Scientist: The target is Immunity protein 50 from Bacillales, or possibly one domain of it: MEENLKDMDFGYFIGQVVTGVNTDEHAPLVIQFEKGSLIVECPWRLCRNNEIILGETDCISAPDKFTYKEIYKIIGKKKIVGIDNFMGRFFVITFEDQIIFELFHASSYFEGWNLIGDNGFGLFTIPGGEYA

The starting binder is a nanobody, numbered sequentially along its chain: EVQLVESGGGTVQPGGSLRLSCEVSGTTFLMYAAGWDRQAPGKQRELVATIRSRRPPKYADSVKGRFAISRDKDKNTVYLEMNNLKPEDTAVYYCDVWVLLLDTSEFVKSWGQGTQVTVSS

Modelled complex:
Amino acid sequence: MEENLKDMDFGYFIGQVVTGVNTDEHAPLVIQFEKGSLIVECPWRLCRNNEIILGETDCISAPDKFTYKEIYKIIGKKKIVGIDNFMGRFFVITFEDQIIFELFHASSYFEGWNLIGDNGFGLFTIPGGEYA
Amino acid sequence: EVQLVESGGGTVQPGGSLRLSCEVSGTTFLMYAAGWDRQAPGKQRELVATIRSRRPPKYADSVKGRFAISRDKDKNTVYLEMNNLKPEDTAVYYCDVWVLLLDTSEFVKSWGQGTQVTVSS
């Protein structure tokens, strides 16, 4: 489980574009790709050119200003160019135009992130920082 | 598949209280967000309350201060405490949940069949 996850092939997702971000903030954050999705229930941030341009804190603390629509404005129709998984606790999607989506699984009790492919791919974080 | 079973509905006088429960069961799943909707006769279904991890619960303006949503993640159960009930709260109340079905990798929203709440003098 542990070291062999470094060899997991994310190639299925490389080149796919972001086709949607759910706008219903009563639902979990879901990033939709052409042939898959990413469900996010952990802290996250979006960066461009080494700057944080949007974070979960903005959406929680200033919800009148920052909604899931702001996420789509940043990553919508962008291609995935890389995915890096650091032990399930730090998960990074690199998009074109030097946009980086960083996820931090930070709970011993609650869910983190889940990556799903339409081909049956499933990588699910477990409370406590492990995954299956 | 998951199944949602609501309970706790009934008839109560204005100013009364009820506690609704929604038990979620099924094969292997992860439950993320949950909520309650309601539909009064002749009206559209409306969102009443939602709860999700790491965010305060959200409520429709019409129920703020009177209703409280909560959940027990260990029991896969969602609750709606309803206080100071009014005749306009009369409706069928539906539990809803967002779930990830681990066997099919499907992420879906599911609803129960509803429980009737009637507020009458």

Where does it sit?

Colleague: Nothing here is measured in a lab; structures and outcomes alike are computed. The nanobody's CDR2 meets the target's loop from Glu25 to Pro28 and reaches Glu41, Glu56, Ile60 and Phe110. CDR1 lies near the target's Glu41 and Glu111, while CDR3 covers a hydrophobic patch including Pro28, Val30, Ile39 and Phe124. Each trial is compared with the incumbent, the best design so far.

Scientist: Would arginine in place of Ser53, with tryptophan in place of Leu100, give me a better binder?

Colleague: No, a worse one is predicted. Ser53 in CDR2 rests on the target's Phe110, and Leu100 in CDR3 on its Ile39, Asn114, Ile116 and Phe124. The variant cannot be placed reliably. Either larger side chain might crowd its site.

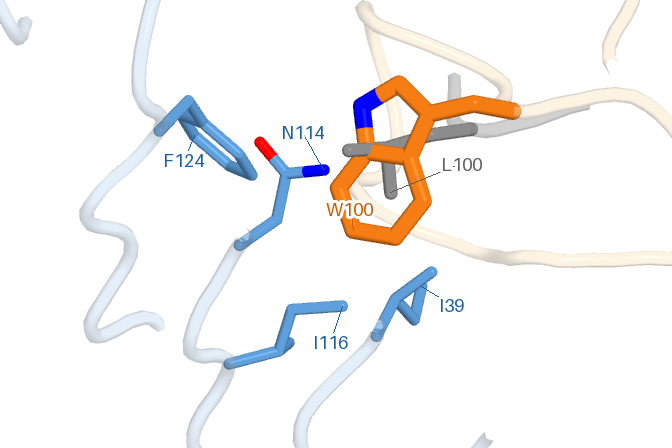
Tryptophan in place of Leu100 near target Ile39 and Phe124, with old side chains gray, new ones orange and target residues blue. These views use one predicted model apiece and draw its polar contacts as dashes; the text counts only contacts that most of the models share.

Scientist: If the binder carried arginine in place of Tyr32 and glutamate in place of Arg54, would binding get stronger?

Colleague: It is predicted to weaken instead. Tyr32 in CDR1 touches the target's Pro28, Ile39, Glu41 and Glu111 and hydrogen-bonds to Asn114. Arg54 in CDR2 forms a salt bridge with target Glu56, which a glutamate could repel. With two mutations and no dependable pose, the cause stays uncertain.

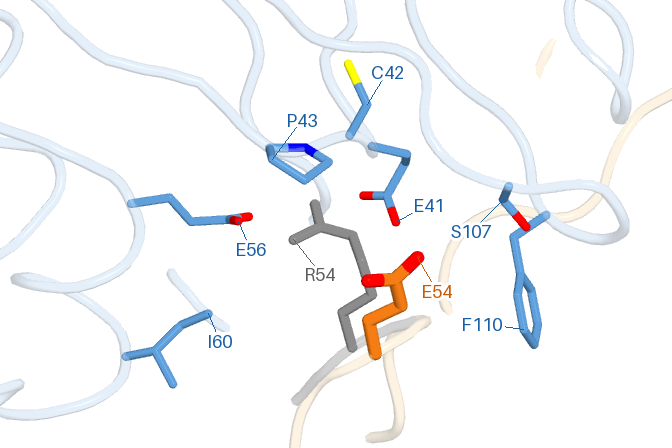
Glutamate in place of Arg54, laid onto the earlier pose near target Glu41 and Glu56.

Scientist: How do you rate proline in place of Thr50 together with valine in place of Lys58?

Colleague: Most likely harmful, the prediction says. Both CDR2 residues touch the target's His26; Thr50 also hydrogen-bonds to it, and Lys58 pairs with target Glu25. Neither replacement can make those polar bonds, and no clear binding arrangement emerges.

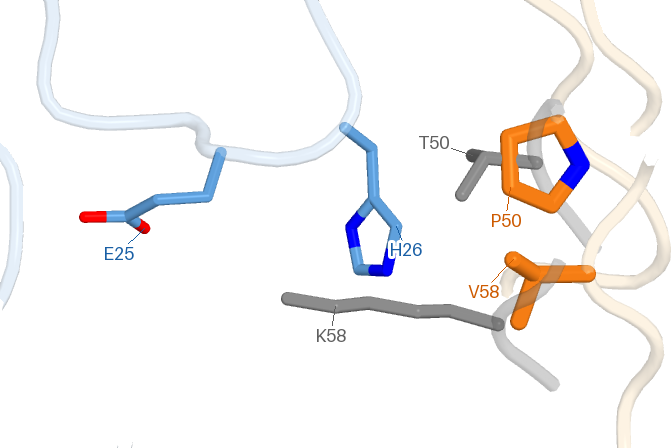
Proline in place of Thr50 and valine in place of Lys58, near target Glu25 and His26.

Scientist: Does tryptophan in place of Arg54 retain, exceed or fall short of the incumbent's binding?

Colleague: It exceeds it in the prediction and becomes the incumbent. The arginine's salt bridge and hydrogen bonds to the target backbone at Glu41 and Cys42 give way to a ring lying against Pro43, Glu56, Ile60 and Phe110. The binder's Arg55 leaves Ile60 and takes over the bridge to Glu56. The gain plausibly comes from covering nonpolar surface while keeping that charge paired.

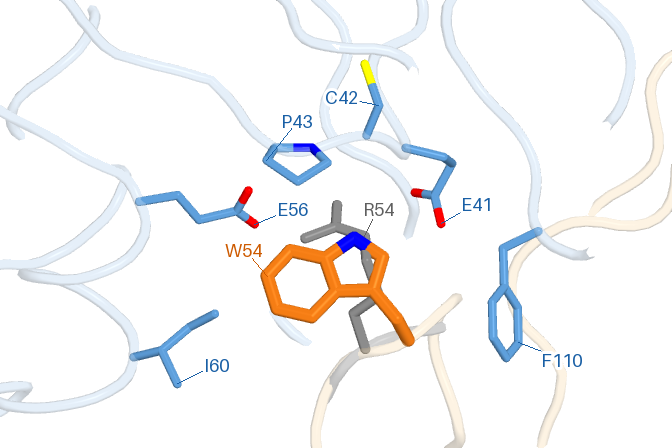
Tryptophan in place of Arg54, among target Pro43, Glu56, Ile60 and Phe110.

Scientist: Would valine in place of Arg52 make a better binder?

Colleague: No, it is expected to be worse. This CDR2 arginine hydrogen-bonds to the target's Ala27 backbone and Tyr68, and pairs with Glu41. Valine only touches target His26, Ala27 and Pro28, and the binder's Trp54 loses target Pro43. A short nonpolar group apparently cannot replace that polar reach.

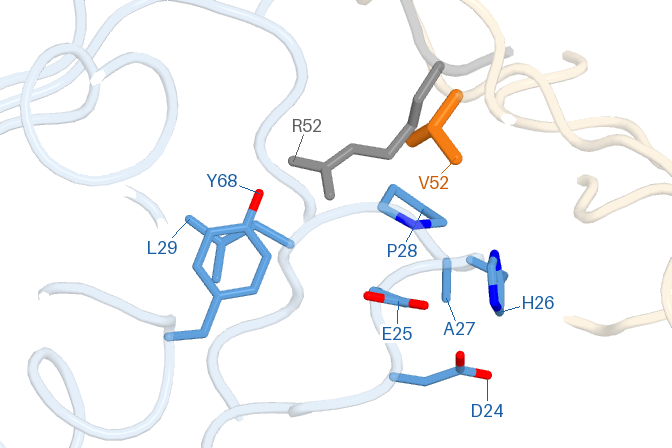
Valine in place of Arg52, near target His26, Ala27, Pro28 and Tyr68.

Scientist: Would binding strengthen with tryptophan in place of Lys58 and asparagine in place of Phe107?

Colleague: No, it is predicted to weaken greatly. Lys58's charge partners the target's Glu25, while Phe107 in CDR3 covers its Pro28 and Ile39. Removing the charge or putting an amide on that greasy patch could each hurt, but there is no trustworthy pose to inspect.

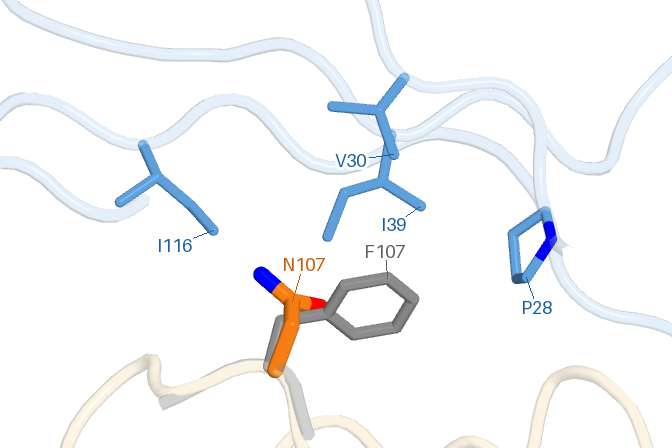
Asparagine in place of Phe107, laid onto the earlier pose near target Pro28, Val30 and Ile39.

Scientist: Rate proline in place of Thr50 by itself.

Colleague: Neutral, most likely, by the prediction, so the incumbent stays. Proline keeps contact with the target's His26 but loses the hydrogen bond, and the binder's Lys58 loses its bridge to target Glu25. Neither bond seems essential here, though new CDR2 contacts with target Glu41 and Ile60 may compensate.

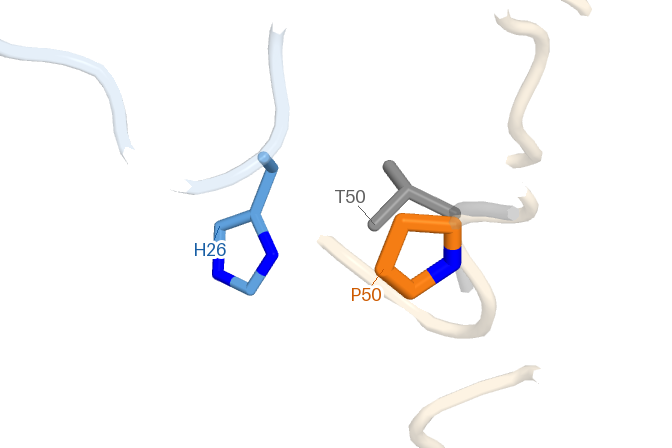
Proline in place of Thr50, beside target His26.

Scientist: How does phenylalanine in place of Tyr32, with tryptophan in place of Phe107, compare with the incumbent?

Colleague: It exceeds its predicted binding, and both mutations carry forward. Phe32 keeps the target's Ile39, Glu41 and Glu111 but loses Pro28 and, lacking a hydroxyl, the bond to Asn114. Trp107 adds target Val30 to Pro28 and Ile39. Since they arrive together, neither can take the credit.

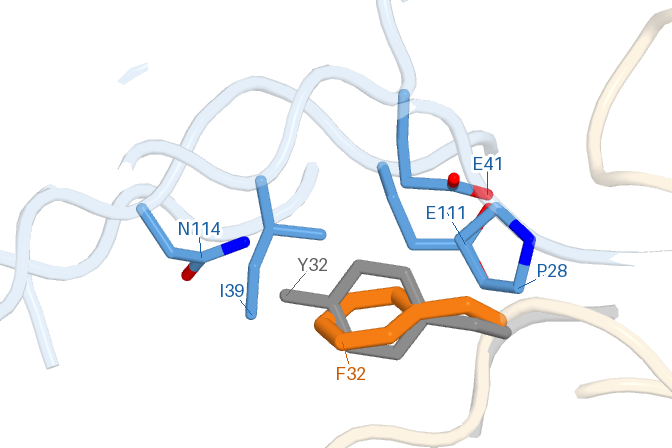
Phenylalanine in place of Tyr32, near target Ile39, Glu41, Glu111 and Asn114.

Scientist: Would I get a better binder with asparagine in place of Ser53 and arginine in place of Lys58?

Colleague: No, a worse one is computed. Ser53 now touches the target's Glu41 and hydrogen-bonds to Glu111; asparagine rests on Phe110 instead. Arg58 meets target His26 and forgoes lysine's bridge to Glu25. Both mutations preserve the general chemistry, so the geometry of either may be the trouble.

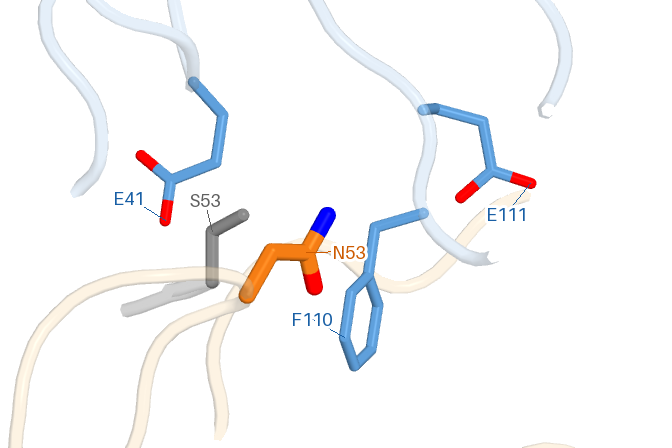
Asparagine in place of Ser53, near target Glu41, Phe110 and Glu111.

Scientist: If it carried alanine in place of Ser105, would it bind more strongly?

Colleague: No, predicted binding stays about the same, and serine remains. Either residue at this CDR3 position only grazes the target's Ile116 and Phe124, so the hydroxyl probably contributes little.

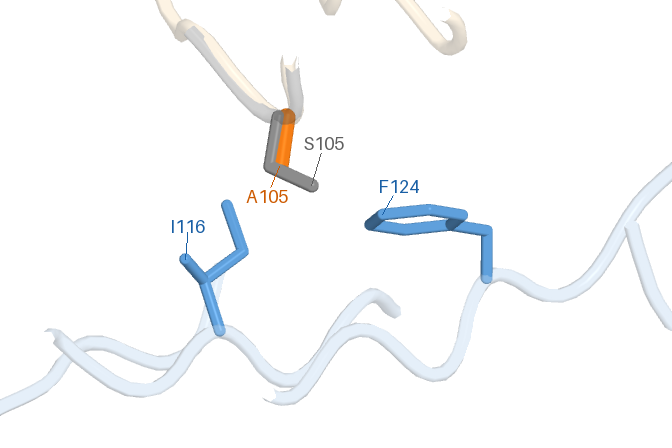
Alanine in place of Ser105, near target Ile116 and Phe124.

Scientist: What is your rating of tyrosine in place of Ala33 plus glutamate in place of Ser53?

Colleague: Very harmful, according to the prediction. Ala33 in CDR1 sits against the target's Ala27 and Pro28, where a ring may not fit. Glu53 would bring negative charge near target Glu41 and Glu111. Both explanations are tentative, as the variant finds no convincing placement.

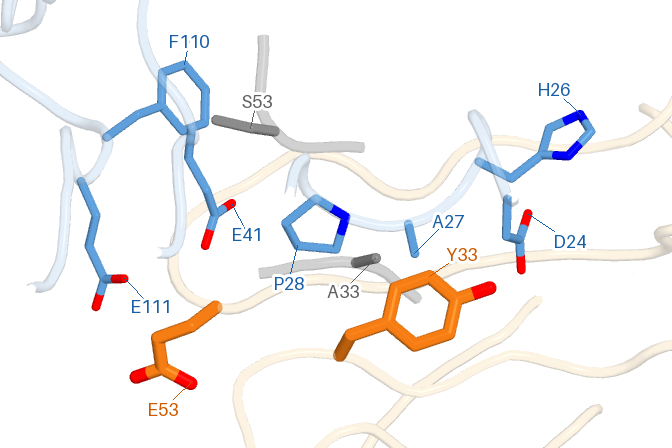
Tyrosine in place of Ala33 and glutamate in place of Ser53, near target Ala27, Pro28, Glu41 and Glu111.

Scientist: Does asparagine in place of Arg52 match, beat or trail the incumbent?

Colleague: It trails far behind in predicted binding. The arginine lies along the target's Ala27 and bonds to its backbone, whereas the asparagine variant has no reliable pose. Polarity alone seems insufficient; like valine, asparagine lacks arginine's length and charge.

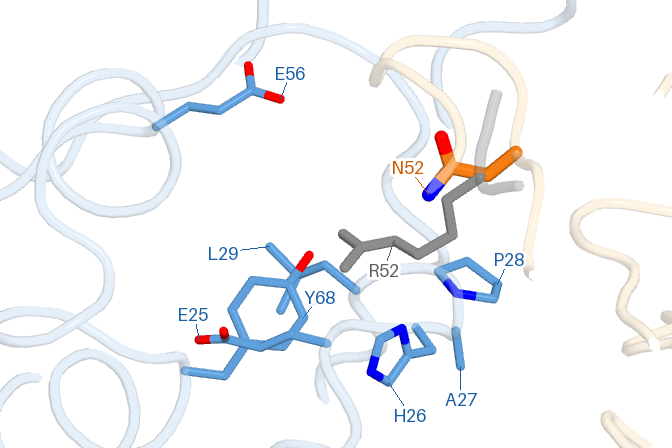
Asparagine in place of Arg52, near target His26, Ala27 and Tyr68.

Scientist: Would glutamine in place of Arg52, with leucine in place of Trp98, be a better binder?

Colleague: No, the prediction is far worse, and the binding arrangement is unresolved. Trp98 in CDR3 covers the target's Ala27 and Pro28, so both mutations disturb contacts with one loop. The result fits a preference for Arg52, but the smaller leucine could contribute too.

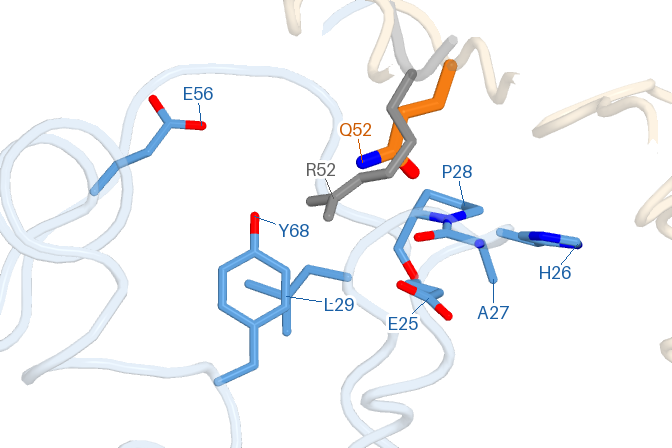
Glutamine in place of Arg52, near target Ala27, Pro28 and Tyr68.

Scientist: Would glutamate in place of Ser105 strengthen binding?

Colleague: It is expected to weaken it. Where serine only skims the target, glutamate presses on its Phe124, and the binder's Lys58 loses target Glu25. Since alanine is tolerated, the cost may come from putting a longer, charged group against nonpolar surface.

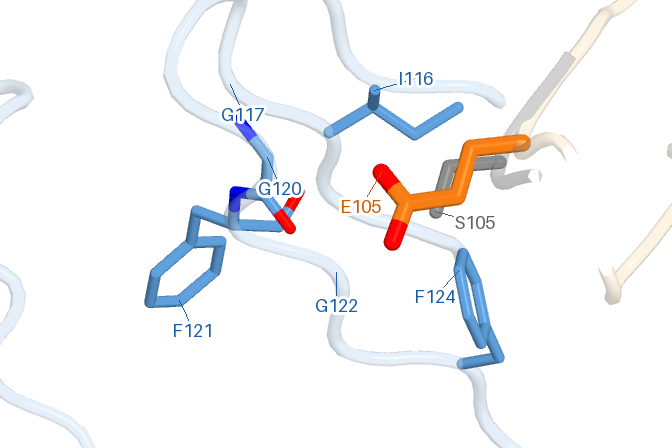
Glutamate in place of Ser105, near target Ile116 and Phe124.

Scientist: How would you rate leucine in place of Trp107?

Colleague: Most likely beneficial, as modelled, and it becomes the incumbent. Leucine keeps the target's Pro28 and Ile39 and gives up Val30, while the binder's Leu100 gains contact with Ile39. A smaller hydrophobic side chain may let CDR3 settle more comfortably.

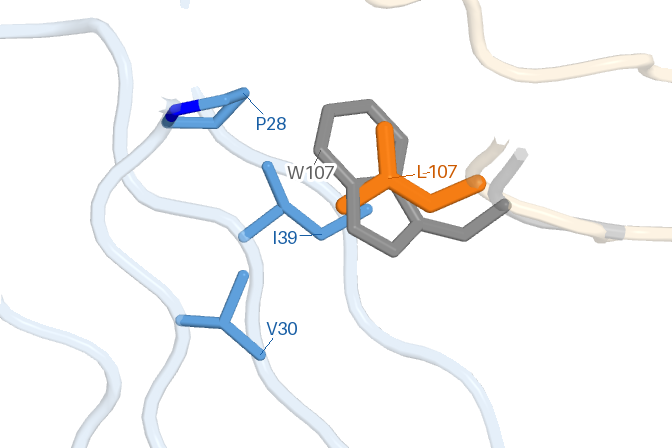
Leucine in place of Trp107, near target Pro28, Val30 and Ile39.

Scientist: Does proline in place of Arg55 retain the incumbent's binding, exceed it or fall short?

Colleague: It falls far short in the prediction. This CDR2 arginine bonds to the target's Glu41 backbone and pairs with Glu56; proline just touches Ile60. The binder's Thr50 and Arg52 also lose interactions with target His26 and Ala27. Proline probably costs both the charge pairing and the loop's shape.

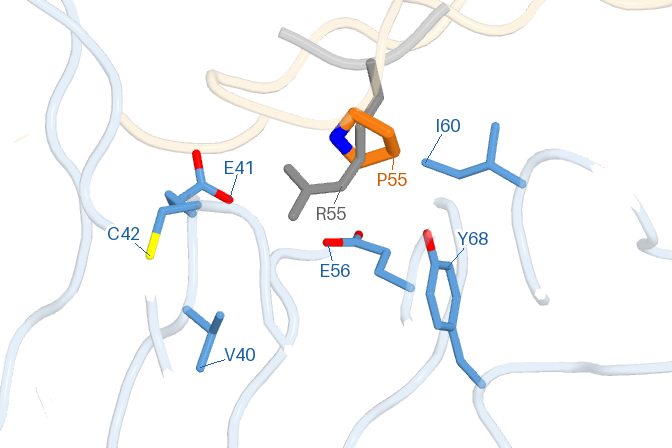
Proline in place of Arg55, near target Glu41, Glu56 and Ile60.

Scientist: Would ordering tryptophan in place of Ser53 give me a better binder?

Colleague: No, a much worse one is predicted. The hydrogen bond to target Glu111 gives way to contact with Phe110. The binder's Ala33 and Arg52 lose packing against target Ala27, and Arg55 loses its bond to the target's Glu41 backbone. The bulky ring seems to displace its neighbours.

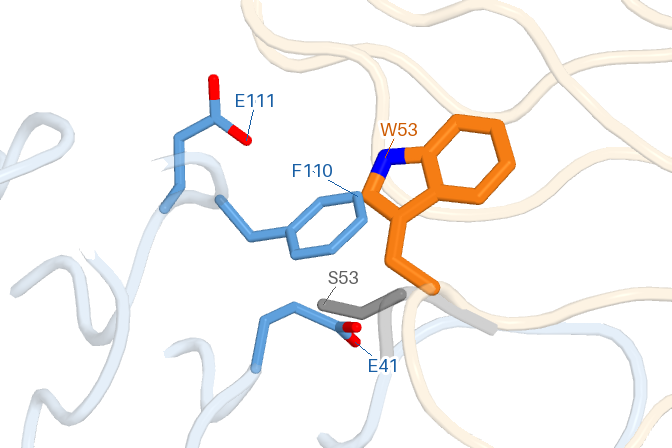
Tryptophan in place of Ser53, near target Glu41, Phe110 and Glu111.

Scientist: With aspartate in place of Leu30 and threonine in place of Ser53, would binding get stronger?

Colleague: No, computed binding drops sharply. Leu30 in CDR1 only brushes the target around Phe124, but aspartate lands beside Glu111, a like charge. Thr53 trades serine's bond to that glutamate for contact with target Phe110. Either repulsion or the lost bond could be responsible.

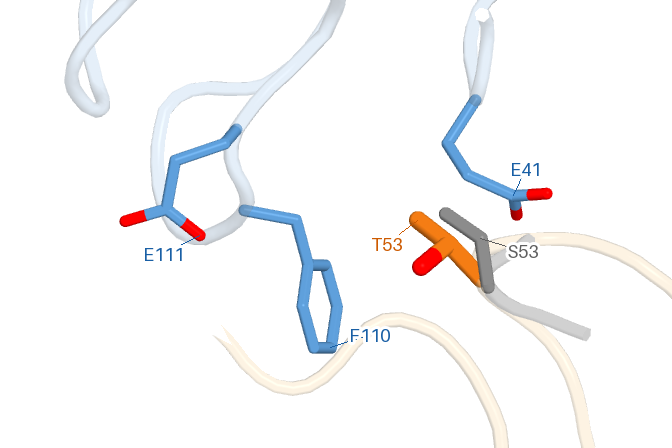
Threonine in place of Ser53, near target Glu41, Phe110 and Glu111.

Scientist: Which design comes out best overall?

Colleague: The one with phenylalanine in place of Tyr32, tryptophan in place of Arg54 and leucine in place of Phe107. It is predicted to bind far better than the start, with a confidently modelled interface: EVQLVESGGGTVQPGGSLRLSCEVSGTTFLMFAAGWDRQAPGKQRELVATIRSWRPPKYADSVKGRFAISRDKDKNTVYLEMNNLKPEDTAVYYCDVWVLLLDTSELVKSWGQGTQVTVSS

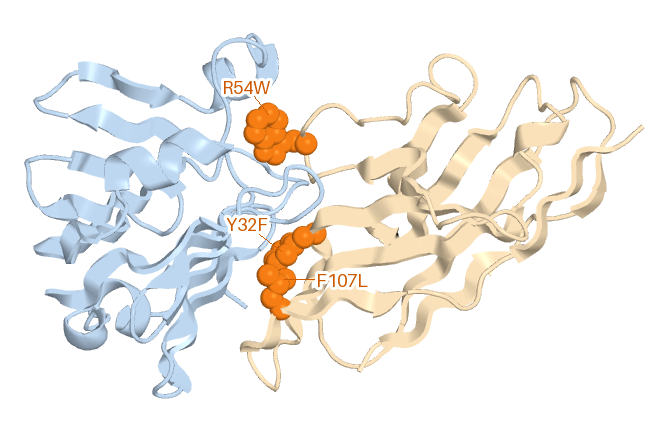
The whole final complex, target pale blue and binder pale orange, with side chains that differ from the start as orange spheres.

Scientist: So what does this target want from a binder?

Colleague: The predictions favor hydrophobic cover supported by well-placed polar groups. In the binder's CDR2, they favor tryptophan at 54 against the target's Pro43, Ile60 and Phe110, arginine at 55 for its Glu56, arginine at 52 along its Ala27, and a small serine at 53 bonding to its Glu111.

On the target's Pro28 and Ile39, leucine suits binder position 107 better than tryptophan. The binder's Phe32, Trp98, Leu100 and Leu102 complete the nonpolar face, while Lys58 pairs with target Glu25 and framework Arg71 and Lys73 with target Glu111, though none of these is tested alone. Binder position 50 tolerates proline, and 105 alanine.

The predictions argue against shortening Arg52, adding bulk at 53, or putting proline at 55 or glutamate at 105. Less certainly, since those mutations come in pairs, they discourage acidic residues beside the target's glutamates.